# A nanobody against a PHP domain-containing protein

A surface that mixes aromatic rings with arginines poses a double problem: a partner must cover the rings without stranding the charges away from water. The largely helical site on this bacterial PHP domain-containing protein was such a surface.

Target sequence: MSQPVFGRADLHMHTTASDGVLPVRDLLDHIEKHCRHLTAIAITDHNVLDASLWAYAHKDRYPFDIIPGVEVNTRYGHVLALWVTSPIPKHLDFKDTAAAIHEAGGLAVLAHPFHLELKEVRANAWRYWNSFAGLKTAGLDAIETINAGLVTPGSNRYAMYMAQRAGMAVTGSSDAHTAGAVGSAITRYPGQSAADLRQALLAHETTAEGHQWPLKEYVVFLKHVKGLKAMPSSGTRPSSTPTTPAVSPLSSESQS

Starting nanobody: QVQLVESGGGSVQAGGSLRLSCAASGNISSIILIGWFRQAPGKEREGVAALLVVFGIKYYADSVKGRFTVSLDNAKNTVYLQMNSLKPEDTALYYCAADALEPVPGGPGEKVDTYWGQGTQVTVSA

The predicted pose of the binder on its target:
Amino acid sequence: MSQPVFGRADLHMHTTASDGVLPVRDLLDHIEKHCRHLTAIAITDHNVLDASLWAYAHKDRYPFDIIPGVEVNTRYGHVLALWVTSPIPKHLDFKDTAAAIHEAGGLAVLAHPFHLELKEVRANAWRYWNSFAGLKTAGLDAIETINAGLVTPGSNRYAMYMAQRAGMAVTGSSDAHTAGAVGSAITRYPGQSAADLRQALLAHETTAEGHQWPLKEYVVFLKHVKGLKAMPSSGTRPSSTPTTPAVSPLSSESQS
Amino acid sequence: QVQLVESGGGSVQAGGSLRLSCAASGNISSIILIGWFRQAPGKEREGVAALLVVFGIKYYADSVKGRFTVSLDNAKNTVYLQMNSLKPEDTALYYCAADALEPVPGGPGEKVDTYWGQGTQVTVSA
């Protein structure tokens, strides 16, 4: 009867503004209909704010709080910028990325750290009996310790270990590219609102919970990715490392 | 709960070899990282070698690279430290240690618990 109230947030998902399968309005309508346990969400497309700002401008239509955000490509991996409404420069190191996010009034979350180039992560893992203090000193505010899209065994467990040794707050999120993947992993926090979530992150009072996407959602995403590769010219990028597949281990690992 | 029991210490002349063993028991599936520390008289405890279990990645202190090798026997749940080309400065009490990721009792989330063996003495004479 007198149980504490806990919110559940999904802070990492994509729309057609980047590599997700649904436009933002359709995704939000799906969440309202099918993910009623979520108290807060963030739309975090790769390096663009368009869909997230649209969602934020329409937040009063929905029963959950909407946090403006973006998934930023950095020199060493992906960082979620949450509570930001202005662009964050890409391809910076973690320190300059975190500083830009903080200048914009936001919090910086290291996304799925085992999708980072292993050389940087491996260099820091030797210091596990010291700490991962370099991530905190760089200004990163939290680590995504459960990403529901990851298929690599042990990646989420090691991310949780990193967060504990670094003394950093944790998040859990779906990294959904399809509607059916939303809510597969969540951040649990005391309270209900986005403001309660922000306080919980700063106070290290969040937990990460969840599981992998349903298998069918990987199939839906793979078909979507193949459709994007088949599109003429406007989908063509220089042969430099693409940033879009980094959120799906299967898509990223199939590149060679 | 994890228990760690070291063995294989002893005395050897410089240039010799020893193999230390660390037998792990209890909730061993919770172990993320397992390895070896040492403490010489009057010095602080220092890391020697470690194994990141889930990925099989091995780490070594600069002072032992090329001379020491850490390995895991999964069938025996035993971590070894093969020490070759031993020097008098390797003289120390050697500890096995493991970091385990375990559920928080009564709450959500997980925490890191660190377990230590009692140590085994290695003495290298000139």

All structures, and all verdicts on whether a substitution helped or hurt binding, were computed rather than measured. Numbering is sequential along each chain and follows no antibody scheme.

## 1. Leu52 to Thr, Asp99 to Asn

In the starting nanobody, the first baseline, Leu52 of CDR2 lay against target Tyr158, while Asp99 of CDR3 touched and hydrogen-bonded to target Tyr161. For this mutant, predicted binding deteriorated sharply, and neither substitution was kept. No reliable pose emerged; a smaller hydrophobic surface or the lost charge may have been responsible.

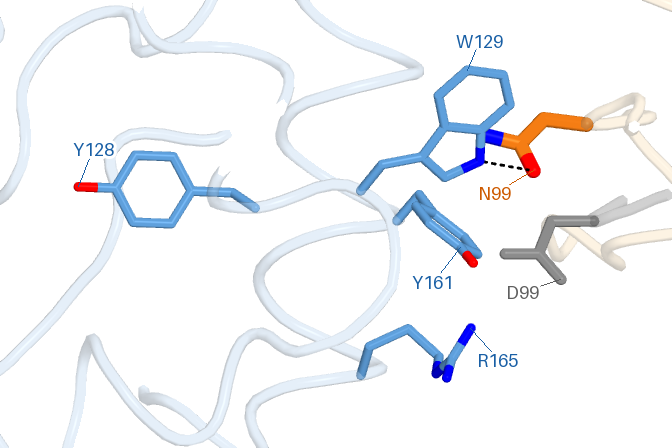
Asp99 to Asn, with the old side chain gray, the new one orange, and target Trp129, Tyr161 and Arg165 blue. Throughout, dashed lines are the polar contacts of just the one model drawn; the text goes by what most predictions agree on, which may be fewer bonds.

## 2. Ser30 to Arg, Ile34 to Glu, Asp99 to Glu

In CDR1, Ser30 made a backbone hydrogen bond with target Arg157 and Ile34 grazed target Trp129; binder Asp99 engaged target Tyr161. With these substitutions, the complex was predicted to be far less stable, and the baseline stood. The geometry was uncertain, but an arginine near target Arg157 could have been repelled.

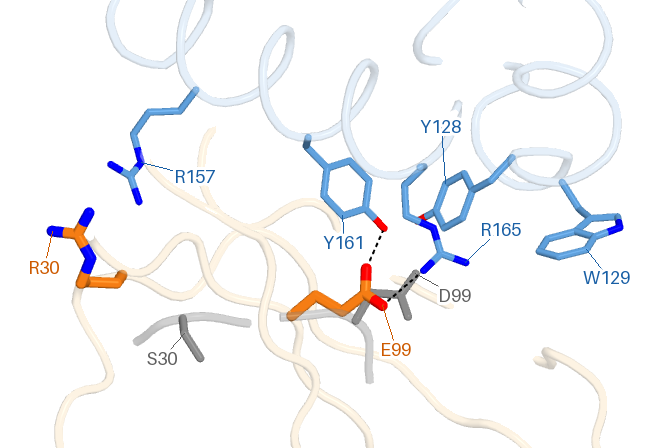
Asp99 to Glu and Ser30 to Arg, with target Trp129, Arg157 and Tyr161.

## 3. Gly109 to Val, Val112 to Lys

In CDR3, Gly109 had no lasting contact, whereas Val112 rested on target Tyr161 and Gln164. Given both substitutions, the nanobody was expected to bind much worse, so they were dropped. It could not be placed reliably. Lysine plausibly suited an aromatic patch beside target Arg165 poorly, though losing glycine might also have strained the loop.

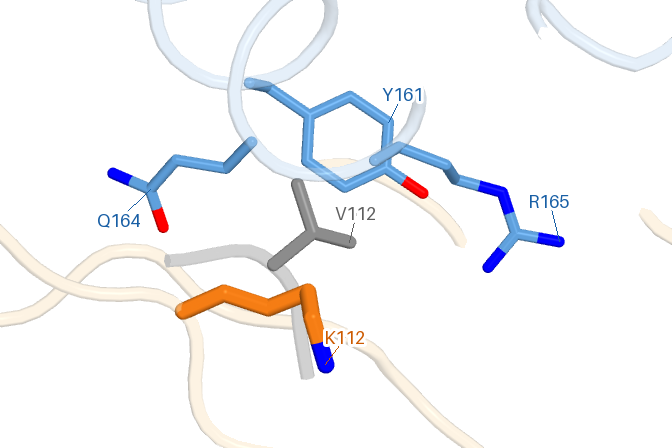
Val112 to Lys, with target Tyr161, Gln164 and Arg165.

## 4. Ala50 to Trp, Asp99 to Met

Ala50 of CDR2 brushed target Trp129, and binder Asp99 hydrogen-bonded to target Tyr161. The mutant was modelled as far looser than the baseline, which remained in place. Without a dependable structure, crowding by tryptophan could not be distinguished from loss of the carboxylate.

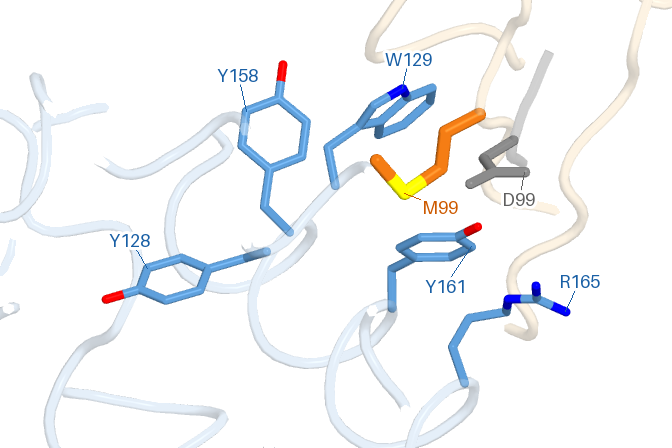
Asp99 to Met, with target Trp129, Tyr161 and Arg165.

## 5. Val112 to Tyr, Asp113 to Asn

Binder Val112 touched target Tyr161 and Gln164, while its CDR3 neighbour Asp113 had no steady partner. For this variant, predicted binding improved, and it became the baseline.

Tyr112 kept valine's contacts, reached target Arg165 and added a backbone hydrogen bond with Gln164. The pose also shifted: binder Ile32 and Val54 gained backbone hydrogen bonds to target Tyr158, and Val54 settled against that ring. Tyrosine's broad face probably suited the flat amide and guanidinium groups nearby, although Asn113 may have contributed indirectly.

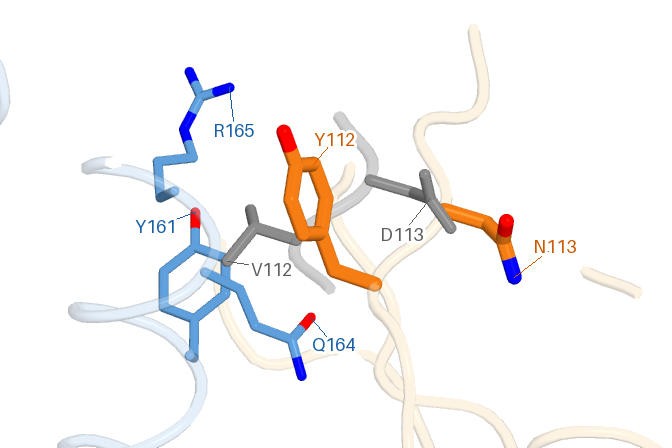
Val112 to Tyr and Asp113 to Asn, with target Tyr161, Gln164 and Arg165.

## 6. Leu52 to Phe, Tyr112 to Glu

Binder Leu52 met target Tyr158, and binder Tyr112 covered target Tyr161, Gln164 and Arg165. Once both were replaced, the computed complex was much less stable, and the baseline was retained. No convincing pose was found. Glutamate may have sacrificed ring packing, or phenylalanine may have fitted poorly.

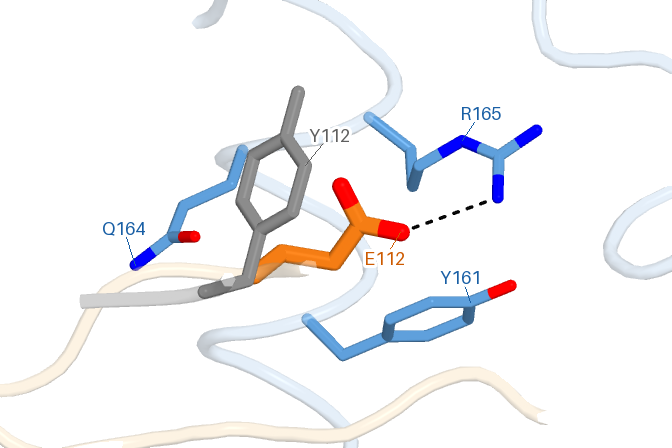
Tyr112 to Glu, with target Tyr161, Gln164 and Arg165.

## 7. Val54 to Trp, Phe55 to Val, Asp99 to Met

In CDR2, Val54 engaged target Tyr158, and Phe55 nestled among target Phe114, Leu116, Thr152, Gly154 and Tyr158. Binder Asp99, besides contacting target Tyr161, now formed a salt bridge with Arg165. So altered, the nanobody was expected to bind far worse and was set aside. Its placement was unresolved; redistributed bulk and a lost salt bridge were both plausible causes.

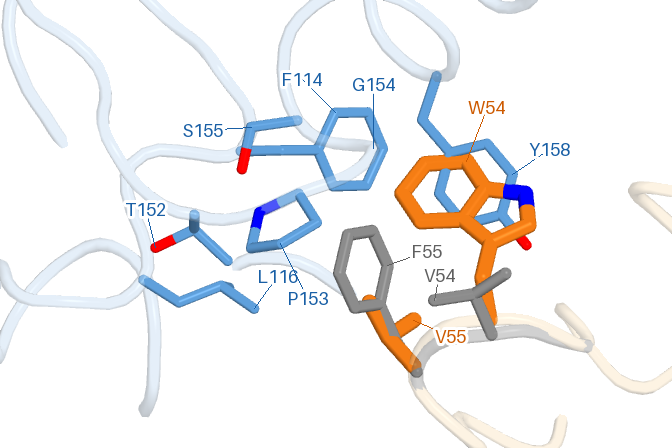
Phe55 to Val and Val54 to Trp, laid onto the earlier design's pose, with target Phe114, Leu116 and Tyr158.

## 8. Glu110 to Tyr, Tyr112 to Trp

Glu110 of CDR3 formed a salt bridge with target Arg157 and a backbone hydrogen bond with Gln164; binder Tyr112 spanned target Tyr161, Gln164 and Arg165. The prediction was much looser binding than the baseline, which stayed. No trustworthy pose resulted, but removing the acid probably left Arg157 unpaired, and tryptophan may have been too large.

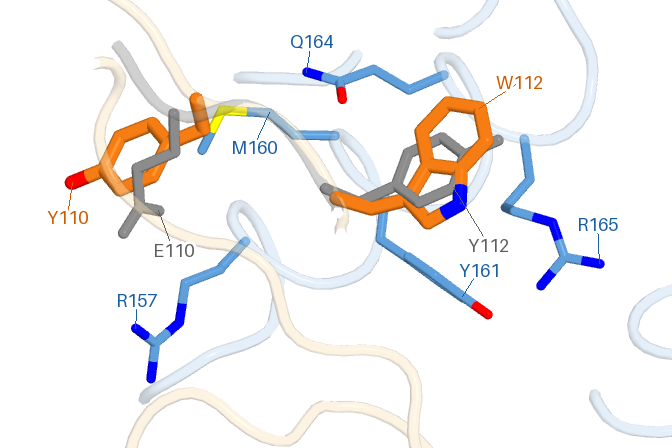
Tyr112 to Trp and Glu110 to Tyr, with target Arg157, Tyr161 and Gln164.

## 9. Ser30 to Arg, Lys58 to Asn, Asp99 to Tyr

Binder Ser30 now only skimmed target Arg157, Lys58 of CDR2 had no persistent contact, and binder Asp99 held target Tyr161 and Arg165. For this mutant, computed binding deteriorated greatly, and nothing was carried forward. With no settled pose, one possible explanation was electrostatic: an arginine arrived near Arg157 while Arg165 lost its counter-charge.

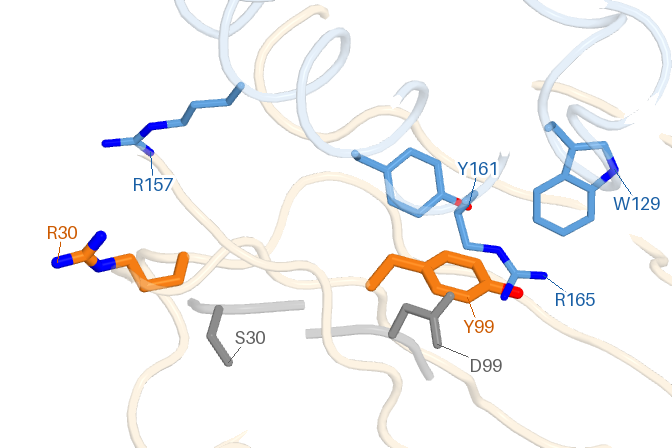
Asp99 to Tyr and Ser30 to Arg, with target Arg157, Tyr161 and Arg165.

## 10. Tyr59 to Asn, Lys111 to Gly, Tyr112 to Leu

Tyr59 of CDR2 leaned on target Trp129. In CDR3, Lys111 grazed target Gln164, and Tyr112 covered target Tyr161, Gln164 and Arg165. With these substitutions, the complex was predicted to be less stable, so the baseline held.

Asn59 touched target Trp126 instead, and Gly111 still grazed Gln164. Leu112 kept tyrosine's packing partners but lost the backbone hydrogen bond. Binder Ile32 and Val54 lost theirs to target Tyr158, with Val54 moving onto target Gly154. This thinner network probably accounted for the decline.

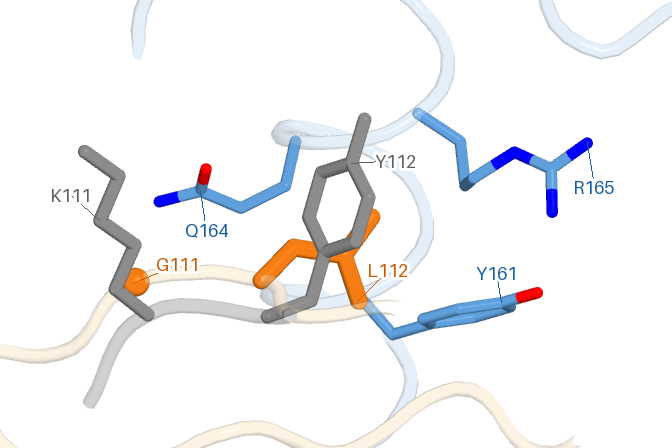
Tyr112 to Leu and Lys111 to Gly, with target Tyr161, Gln164 and Arg165.

## 11. Leu52 to Gln, Leu101 to Phe

Binder Leu52 touched target Tyr158. Leu101 of CDR3 lay against target Arg157 and Tyr161, with a backbone hydrogen bond to the former. Given this pair, the nanobody was expected to bind worse, and it was not adopted.

Both new residues preserved the old contacts, and Phe101 also reached target Met160 and Gln164, so the contacts did not explain the result. Burying glutamine's polar amide may have carried a cost.

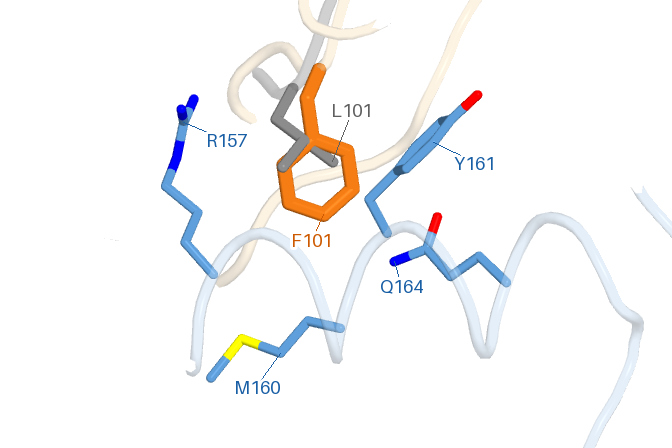
Leu101 to Phe, with target Arg157, Met160, Tyr161 and Gln164.

## 12. Leu33 to Met, Leu52 to Met

Leu33 of CDR1 contacted target Trp129 and Tyr161, and binder Leu52 contacted target Tyr158. The mutant was modelled as binding more tightly than the baseline and replaced it.

Met33 kept the same partners, while Met52 added target Phe114. Flexible, polarizable methionine probably conformed well to the rings, although neither substitution was tested alone.

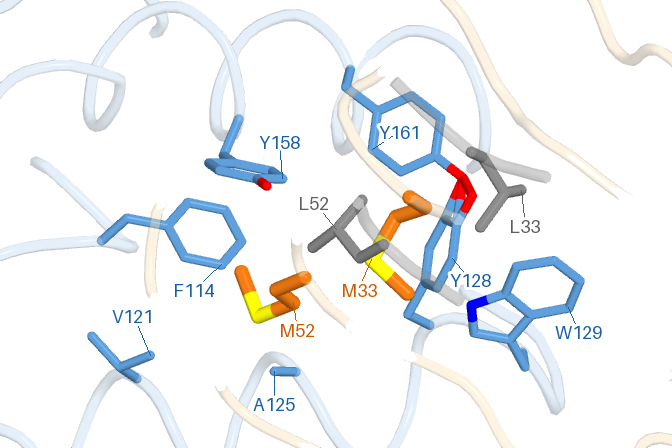
Leu33 to Met and Leu52 to Met, with target Phe114, Trp129, Tyr158 and Tyr161.

## 13. Leu101 to Glu, Tyr112 to Gln

Binder Leu101 and Tyr112 both touched target Tyr161, the first also meeting Arg157 and the second Gln164 and Arg165. For this variant, predicted binding fell steeply, leaving the baseline unchanged. No credible pose emerged. Polar replacements presumably covered Tyr161 poorly, whatever attraction glutamate offered Arg157.

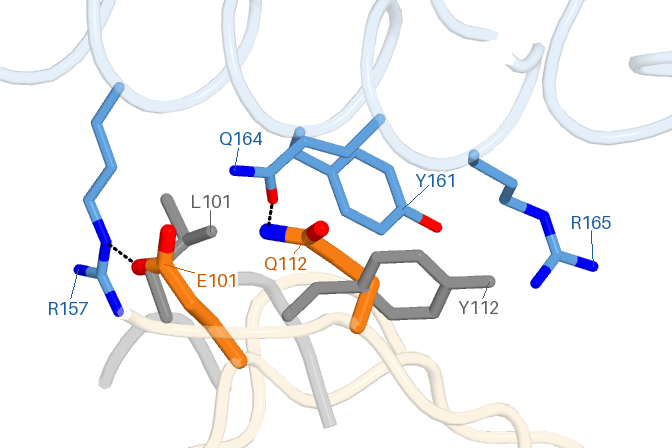
Tyr112 to Gln and Leu101 to Glu, with target Arg157, Tyr161, Gln164 and Arg165.

## 14. Asp99 to Tyr, Gly107 to Thr, Thr114 to Asp

In CDR3, Asp99 hydrogen-bonded to target Tyr161 and paired with Arg165, while binder Gly107 and Thr114 made no regular contact. With all three substitutions, the complex was predicted to be more stable, and the mutant became the baseline.

Tyr99 packed against target Trp129 and Tyr161 and hydrogen-bonded to the Trp129 backbone. Binder Asp114 took over the bonds to Tyr161 and Arg165, while Thr107 remained unengaged. In CDR2, Met52 gained contact with target Leu116, and Phe55 with target Gly154. The relocated acid probably freed position 99 for a ring; mutant 9 had lacked such compensation, though it differed elsewhere too.

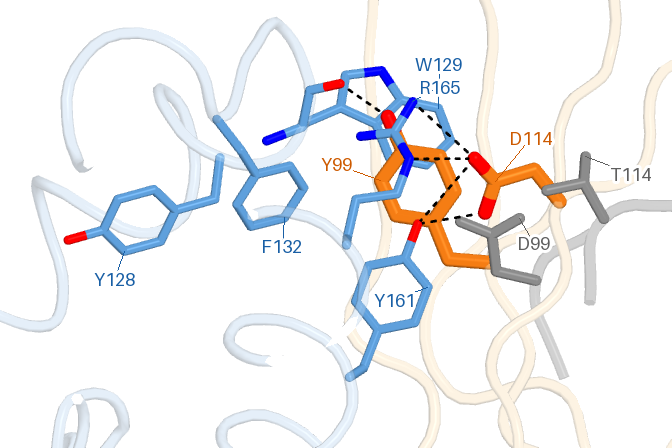
Asp99 to Tyr and Thr114 to Asp, with target Trp129, Tyr161 and Arg165.

## 15. Tyr99 to Asp, Asp114 to Thr

This mutant reverted binder Tyr99, which touched target Trp129 and Tyr161, and binder Asp114, which engaged target Tyr161 and Arg165. Given these reversions, the nanobody was expected to bind worse, and the baseline was kept.

Asp99 resumed its former bonds, Thr114 lost contact, and binder Met52 left target Leu116, although binder Met33 regained Tyr161. Since Thr107 was present in both designs, the comparison credited Tyr99 and Asp114 as a pair.

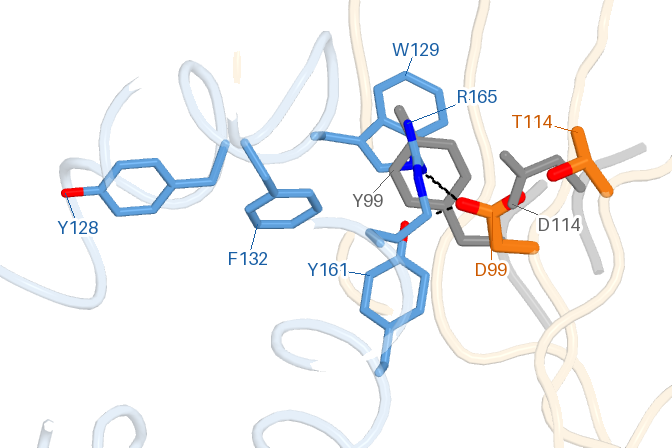
Tyr99 to Asp and Asp114 to Thr, with target Trp129, Tyr161 and Arg165.

## What the predictions favored

Mutant 14 was the best design, with a confidently modelled interface and predicted binding far better than at the start. It carried Met33, Met52, Tyr99, Thr107, Tyr112, Asn113 and Asp114.

Final nanobody: QVQLVESGGGSVQAGGSLRLSCAASGNISSIIMIGWFRQAPGKEREGVAALMVVFGIKYYADSVKGRFTVSLDNAKNTVYLQMNSLKPEDTALYYCAAYALEPVPGTPGEKYNDYWGQGTQVTVSA

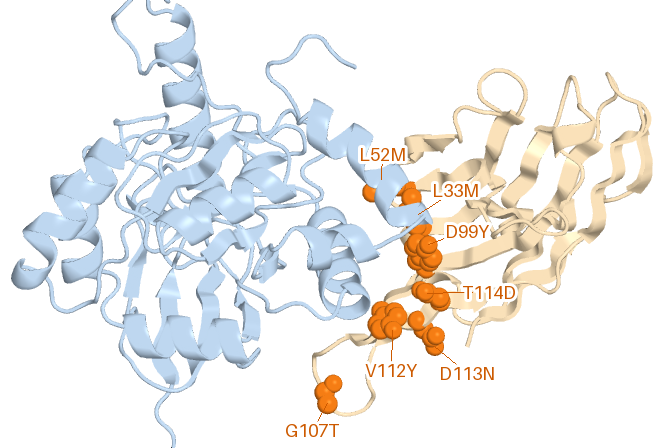
The final complex, with the target pale blue, the binder pale orange and side chains that differ from the start as orange spheres.

The predictions favored nonpolar cover for the target's rings. Binder Met33, Phe37 and Tyr99 met target Trp129; binder Met52, Val54 and Phe55 met target Tyr158; and binder Tyr99, Leu101 and Tyr112 met target Tyr161. Backbone hydrogen bonds to target Arg157, Tyr158 and Gln164 accompanied this packing, as did two acids: binder Glu110 for Arg157 and binder Asp114 for Arg165.

Because substitutions came in groups, the cautions remained inferences. The predictions argued against polar side chains at binder positions 52, 101 and 112, against tryptophan at 50, 54 or 112, against positive charge near the target's arginines, and against removing an interface acid without supplying another.